Student: The target is an HTH merR-type domain-containing protein from Bacteria candidate phyla.

Target sequence: MKLYYSISEVGSILGVEPHTIRYWEKEFKIRPKKRGRRRVYQQNNIDALLLVKELLYDQKYTISGAKRRFKEIKKTGETVIKNTLVFIRDEIAEVVDILEG

Starting binder sequence: NMRLRAIIAAFEFLIKIPNDSDQAEEIEELSVDGAKDMKRLLELEESGSDSEDVRKEKKEIVKRMKGYIKKAESIIEKLEQ

Computed backbone of the complex, before any changes:
Amino acid sequence: MKLYYSISEVGSILGVEPHTIRYWEKEFKIRPKKRGRRRVYQQNNIDALLLVKELLYDQKYTISGAKRRFKEIKKTGETVIKNTLVFIRDEIAEVVDILEG
Amino acid sequence: NMRLRAIIAAFEFLIKIPNDSDQAEEIEELSVDGAKDMKRLLELEESGSDSEDVRKEKKEIVKRMKGYIKKAESIIEKLEQ
């Protein structure tokens, strides 16, 4: 599995120019890591940019509408992730109690 | 074993869901390792075996499970910040 991608590689994956990727990073507050002066992208950055592309190109949102929808999806996703982790923690603790009891 | 299957499904859900948080790598690592151990524990439980080797392997999995609890708590706390 490839850990890091260049902006050119991300552009090839998304089918868009690097300047479009930089514009989306700014507008949607997507912050890839930097190695020296160059941006390096991880899968989570690519997933976020793919969502932006879907909102703008496939679902035809305006920039303003896409920004609002992106924020809503991100907040909902983080809440779901947290709640799932809480569930996992509690259920694993119960299994440990059962097996050690 | 319904509880173990539910835990496995939850880990697999976390692997599949898009995640752009700073904790995404930790969550994926926990989920992959956790799902593997829960699947193995399920196999051992369903085997019906009570051999010394099975008991030893279950104890080793339980030890790692306590680690998963701590990792999950750490990630939850980071997500609340």

All structures and binding effects discussed here are computed, not measured.

What do the binder mutations p.Asn19Asp and p.Glu73Gln do?

Tutor: The variant is predicted to bind about as tightly as the starting design, which remains the current lead. In the binder's loop, Asp19 keeps asparagine's contact with target Ile81 and adds a backbone hydrogen bond to target Asn44. In helix 3, Gln73 still lies against target Arg89 and now hydrogen-bonds to it. Binder Leu14, however, loses target Ile88.

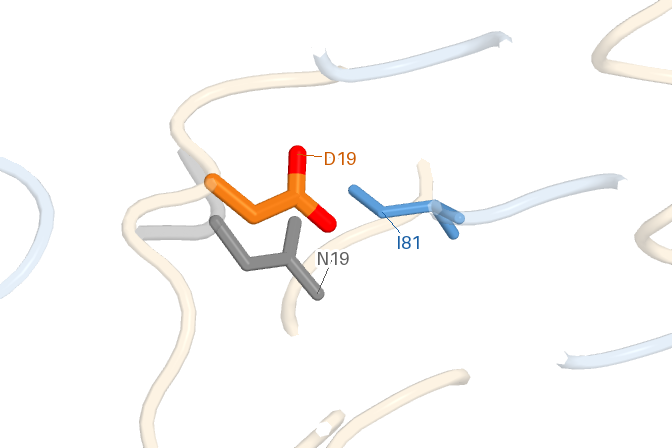
The p.Asn19Asp site, with the old side chain gray, the new one orange and target Ile81 blue. Dashes in these pictures mark polar contacts in a single prediction; the text counts only contacts that most of the models share.

Student: What about p.Leu14Met, p.Asp20Met and p.Ile69Leu?

Tutor: This variant is predicted to bind more tightly and becomes the current lead. Loop residue Asp20 touches target Asn44 and sits near the like-charged target Glu78, whereas Met20 reaches target Asp47, Ala48, Leu51, Phe70 and Lys74. That plausibly trades repulsion for burial in a partly hydrophobic patch, though no mutation is isolated. Met14 in helix 1 loses target Ile88, and Leu69 in helix 3 adds target Arg89. Binder Ser21 also gains a backbone hydrogen bond to target Asn44.

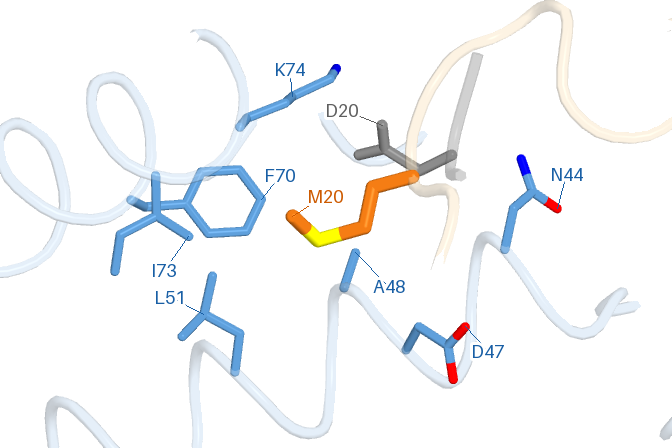
The p.Asp20Met site among target Asn44, Asp47, Ala48, Leu51, Phe70 and Lys74.

Student: How do p.Ser21Ala, p.Lys66Ile and p.Glu73Phe fare?

Tutor: The result is predicted to bind far more weakly, so the current lead stays. There, binder Ser21 meets target Asn44 and Glu78, while Lys66 and Glu73 in helix 3 form salt bridges with target Glu100 and Arg89, respectively. Hydrophobic replacements cannot pair those charges, which may contribute. The variant has no reliable modelled placement, so its contacts are unknown.

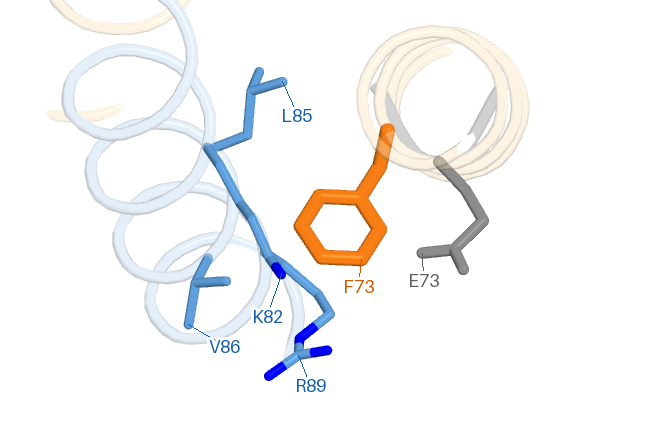
The p.Glu73Phe site with target Lys82, Leu85, Val86 and Arg89.

Student: And p.Glu73Arg with p.Glu80Arg?

Tutor: Predicted binding is essentially unchanged, and neither is kept. These helix 3 glutamates give up their salt bridges to target Arg89 and Lys82. Binder Arg73 still touches target Arg89, and binder Arg80 brings a like charge near it. Those bridges therefore seem dispensable.

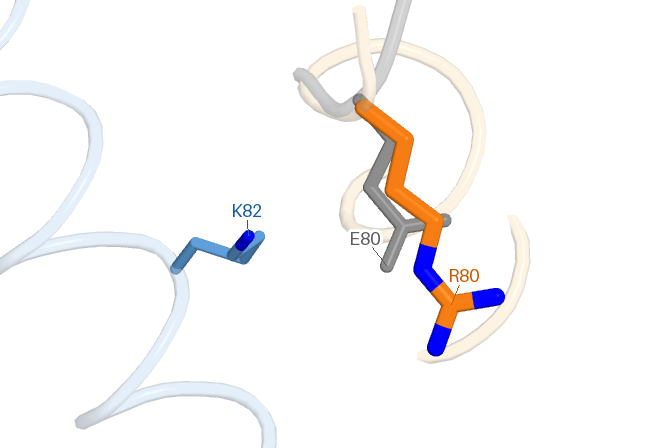
The p.Glu80Arg site beside target Lys82.

Student: What happens with p.Ile7Phe and p.Leu69Asp?

Tutor: This pair is predicted to bind more weakly and is dropped. In helix 1, Phe7 adds target Ile88 and Val95 to isoleucine's contacts, but binder Leu4, Ala6 and Phe11 lose contacts. Binder Asp69 retains target Ile92 while losing Arg89 and Ala93. A charge against hydrophobic Ile92 may be costly, or the bulky ring may displace its neighbours.

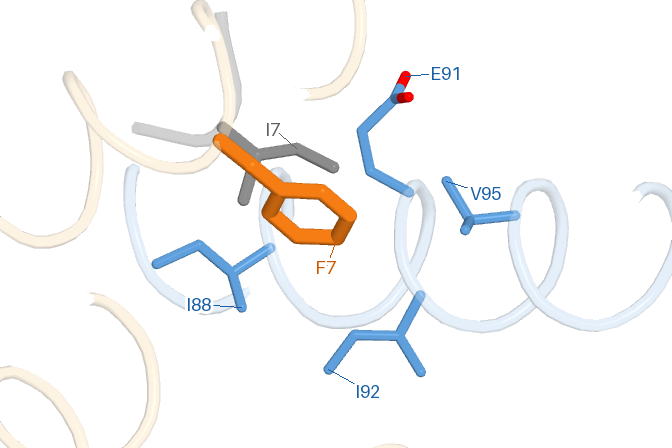
The p.Ile7Phe site with target Ile88, Glu91, Ile92 and Val95.

Student: What of p.Glu25Asp and p.Glu73Gln?

Tutor: The variant is predicted to bind much like the current lead, which stays. In helix 2, the shorter Asp25 keeps the salt bridge to target Lys33 and the hydrogen bond to target Gln42, but loses target Lys2. Binder Gln73 replaces the salt bridge to target Arg89 with a hydrogen bond, apparently an adequate substitute.

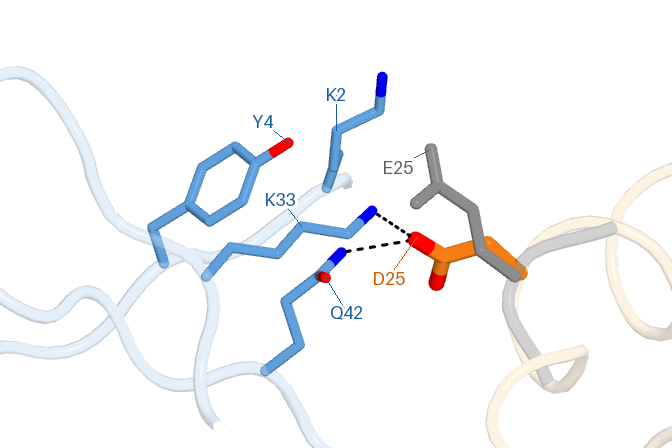
The p.Glu25Asp site with target Lys2, Tyr4, Lys33 and Gln42.

Student: And p.Arg3Gln with p.Glu73Asp?

Tutor: Little changes in predicted binding, so neither carries forward. In helix 1, Arg3 forms a salt bridge with target Glu91; Gln3 instead hydrogen-bonds to target Glu91 and Glu94, which may compensate. Binder Asp73 preserves the negative charge and the bridge to target Arg89.

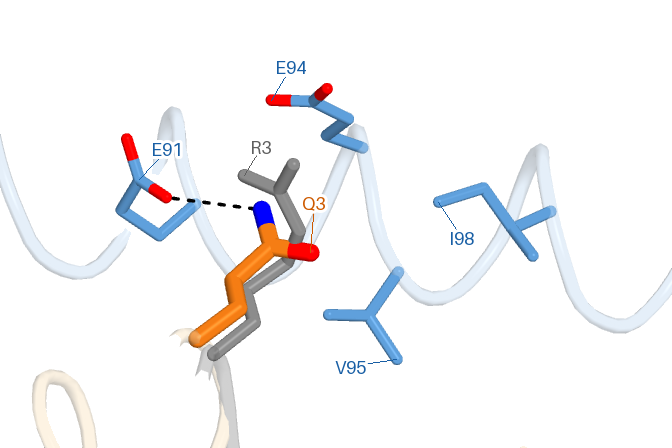
The p.Arg3Gln site with target Glu91, Glu94, Val95 and Ile98.

Student: What do p.Met14Leu and p.Glu25Asp give?

Tutor: A variant predicted to bind about equally well, leaving the current lead in place. Either hydrophobic side chain at binder position 14 rests against target Ile81, Thr84 and Leu85. Binder Asp25 here retains all of glutamate's partners, including target Lys2.

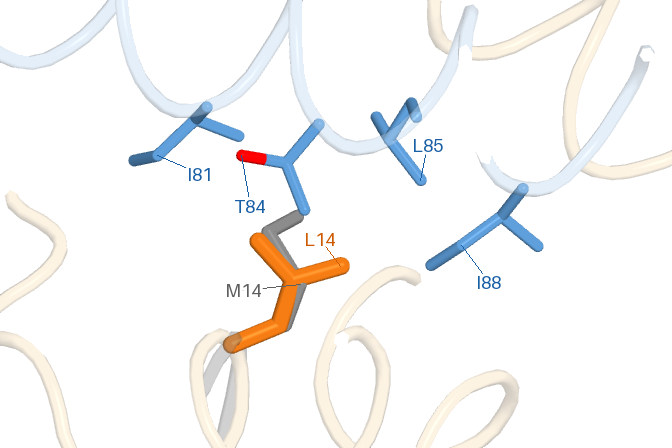
The p.Met14Leu site with target Ile81, Thr84, Leu85 and Ile88.

Student: How about p.Ala10Leu and p.Ile17Phe?

Tutor: Predicted affinity holds level, and neither is adopted. Leu10 in helix 1 adds target Thr84 to alanine's contacts with Phe87 and Ile88. Phe17 in the loop extends from target Ile81 to Gly77 and Val80. Binder Ala6 and Ile27 lose contacts, perhaps offsetting the extra coverage.

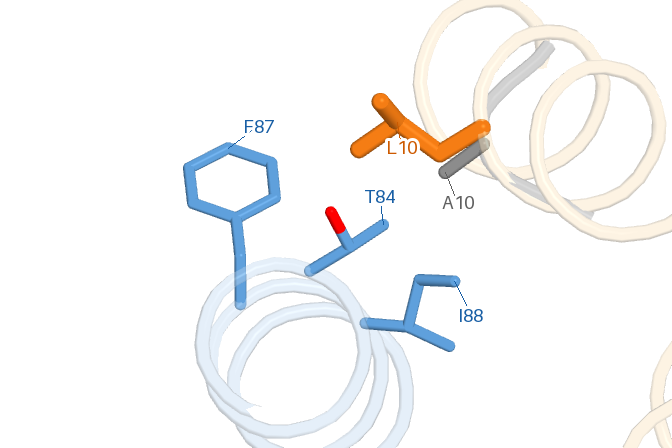
The p.Ala10Leu site with target Thr84, Phe87 and Ile88.

Student: And p.Ala10Tyr, p.Phe11Met and p.Leu79Lys?

Tutor: With these, the binder is predicted to bind more weakly, so they are discarded. In helix 1, Tyr10 adds target Thr84, but Met11 keeps only target Ile88, losing phenylalanine's contact with Ile92. In helix 3, Leu79 rests against target Lys82, whereas Lys79 merely grazes it. Lost hydrophobic contact, crowding or neighbouring positive charges could each contribute.

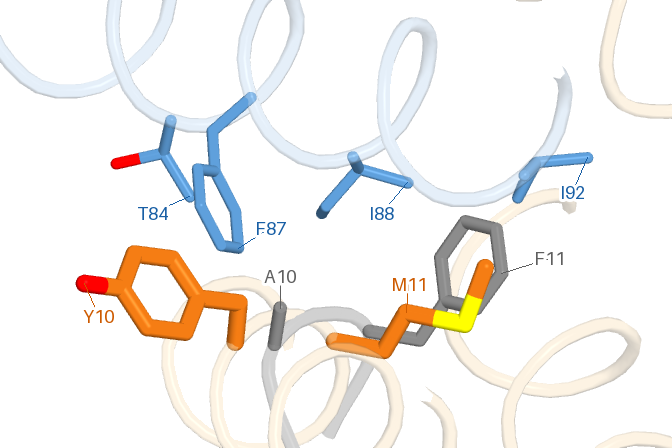
The p.Ala10Tyr and p.Phe11Met sites with target Thr84, Phe87, Ile88 and Ile92.

Student: What follows from p.Arg3Tyr and p.Ser21Tyr?

Tutor: The variant is predicted to bind more weakly and is set aside. Binder Tyr3 gains target Ile98 but forfeits the salt bridge to Glu91. Binder Tyr21 keeps serine's contacts, hydrogen-bonds to the backbone of target Lys74 and reaches Gly77 and Ile81. Binder Asn19 and Ile27 lose contacts, so the rings may disturb the surrounding fit.

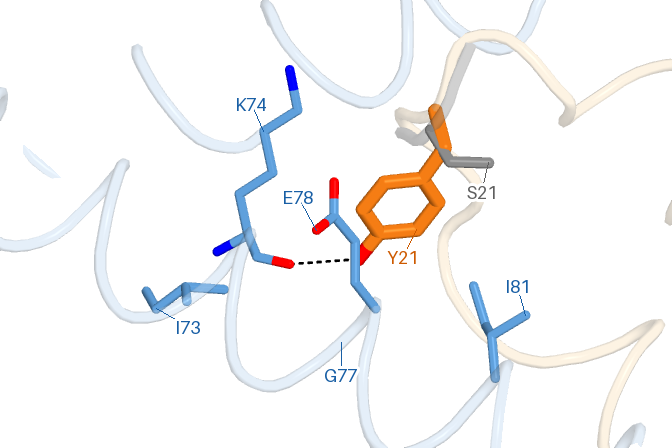
The p.Ser21Tyr site with target Lys74, Gly77, Glu78 and Ile81.

Student: What about p.Met20Gln and p.Glu45Asn?

Tutor: Weaker binding is predicted, and the current lead stands. Binder Gln20 hydrogen-bonds to the backbone of target Asn44 but loses methionine's contacts with Asp47, Leu51 and Phe70. A polar amide probably suits that patch less well. In helix 2, Glu45 only brushes target Leu99 and Asn45 has no stable contact, making position 20 the likelier cause.

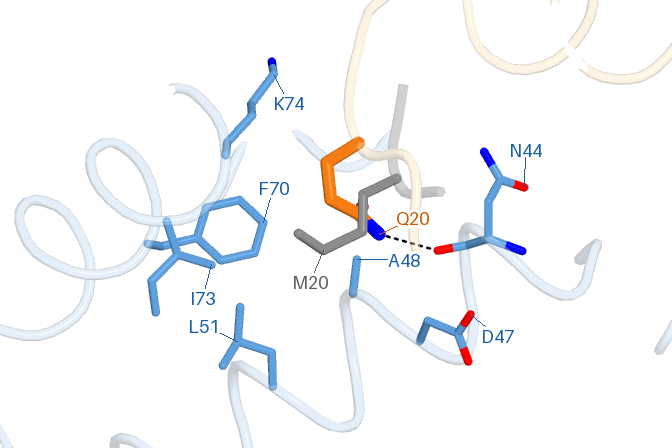
The p.Met20Gln site among target Asn44, Asp47, Ala48, Leu51, Phe70 and Lys74.

Student: How do p.Pro18Val, p.Leu41Phe and p.Glu73Ile fare?

Tutor: This combination is predicted to bind more weakly and is not kept. Loop position 18 stays marginal, and Phe41 in helix 2 meets target Leu99 as leucine does. Binder Ile73 touches target Arg89 without a salt bridge. Binder Met20 loses target Asp47 and Ala48, so removing the rigid proline may rearrange the loop, though the cause is not isolated.

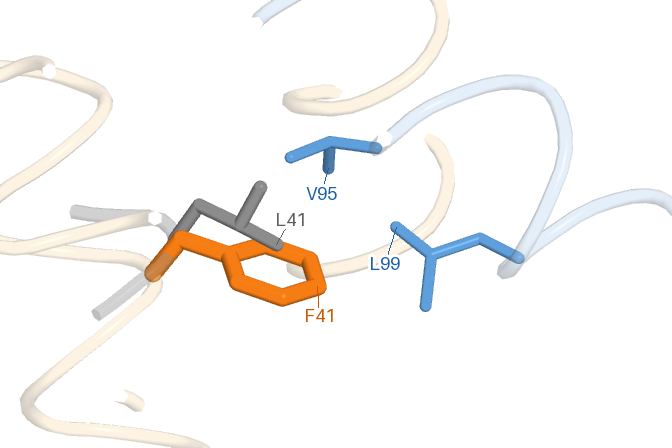
The p.Leu41Phe site with target Val95 and Leu99.

Student: And p.Met14Leu with p.Met65Ala?

Tutor: Together they are predicted to make the design bind more tightly, and it becomes the current lead. Binder Leu14 keeps methionine's contacts with target Ile81, Thr84 and Leu85. In helix 3, Met65 lies against target Ile92, Val95 and Val96, while Ala65 only skims Ile92 and Val96. The contacts do not explain the gain. Since p.Met14Leu makes little difference alongside p.Glu25Asp, the small, helix-favoring alanine may be responsible, but it is not tested alone.

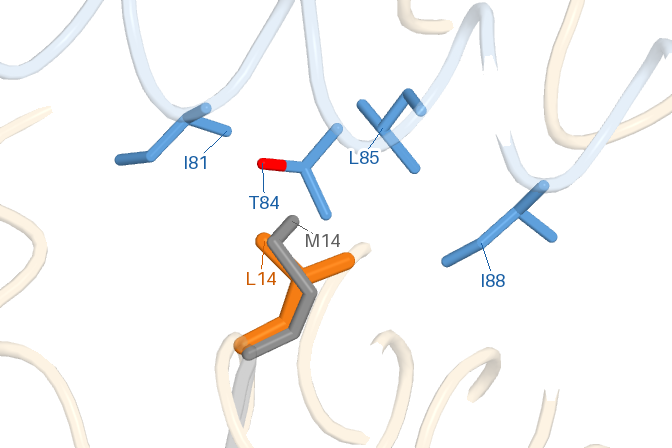
The p.Met14Leu site beside target Ile81, Thr84, Leu85 and Ile88.

Student: What do p.Ile17Met, p.Val62Ala and p.Glu73Gln do?

Tutor: They leave predicted binding about the same and are not adopted. Binder Met17 adds target Gly77 and Val80, while Ala62 in helix 3 keeps target Leu99 but loses Val96 and Glu100. These effects may cancel. Binder Gln73 again swaps the salt bridge to target Arg89 for a hydrogen bond.

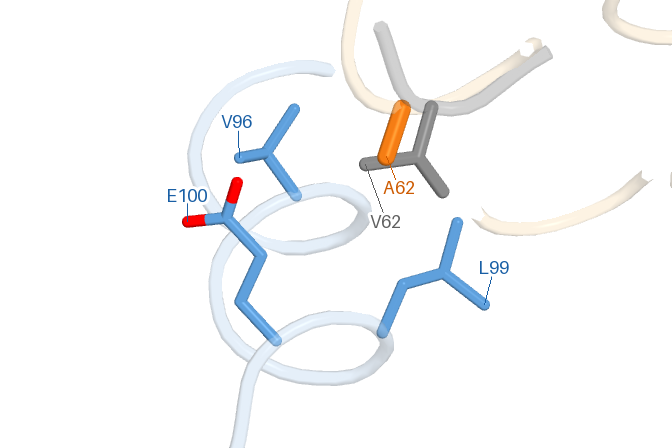
The p.Val62Ala site with target Val96, Leu99 and Glu100.

Student: How about p.Met20Pro, p.Leu69Ile and p.Glu73Gln?

Tutor: That variant is predicted to bind more weakly, so the current lead stays. Binder Pro20 retains only target Ala48 and Lys74, and binder Ile69 loses target Arg89. Binder Gln73 hydrogen-bonds to that arginine, as in variants with unchanged predictions. Proline's short, constrained ring is a plausible cause, though position 69 may contribute.

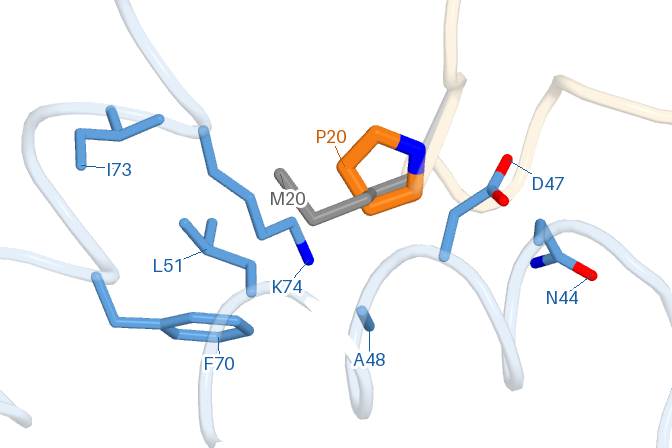
The p.Met20Pro site among target Asn44, Asp47, Ala48, Leu51, Phe70 and Lys74.

Student: Which design is best overall?

Tutor: The one carrying p.Asp20Met, p.Met65Ala and p.Ile69Leu, with position 14 back at leucine. It is predicted to bind far more tightly than the start, with a confidently modelled interface.

Final binder sequence: NMRLRAIIAAFEFLIKIPNMSDQAEEIEELSVDGAKDMKRLLELEESGSDSEDVRKEKKEIVKRAKGYLKKAESIIEKLEQ

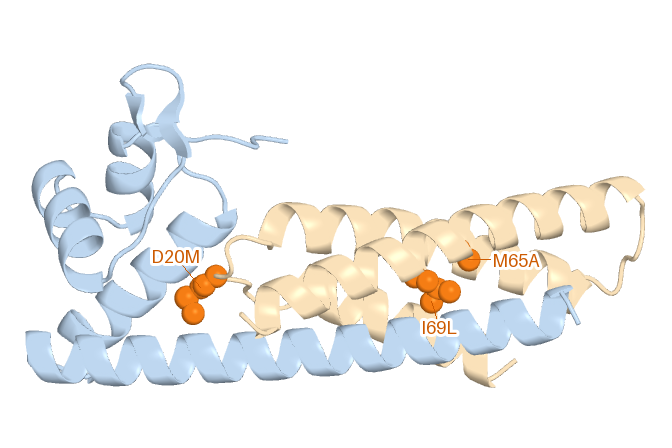
The whole final complex, with the target pale blue, the binder pale orange and side chains differing from the start as orange spheres.

Student: What does this target want from a binder?

Tutor: The predictions favor hydrophobic cover along the target helix from Val80 to Leu99, supplied by binder Ile7, Phe11, Leu14, Leu69 and Ile76, with a small alanine at 65. They also favor a long, flexible, nonpolar side chain at binder position 20, reaching target Leu51 and Phe70.

Polar positions look more forgiving: binder position 3 tolerates arginine or glutamine, 25 either acid, and 73 several polar or charged residues.

The predictions discourage aspartate, glutamine or proline at 20, aspartate at 69, and hydrophobic residues at 73, although each of these lessons comes from combined mutations. They also give no consistent reward for bulk, since larger side chains often gain contacts while other residues lose theirs.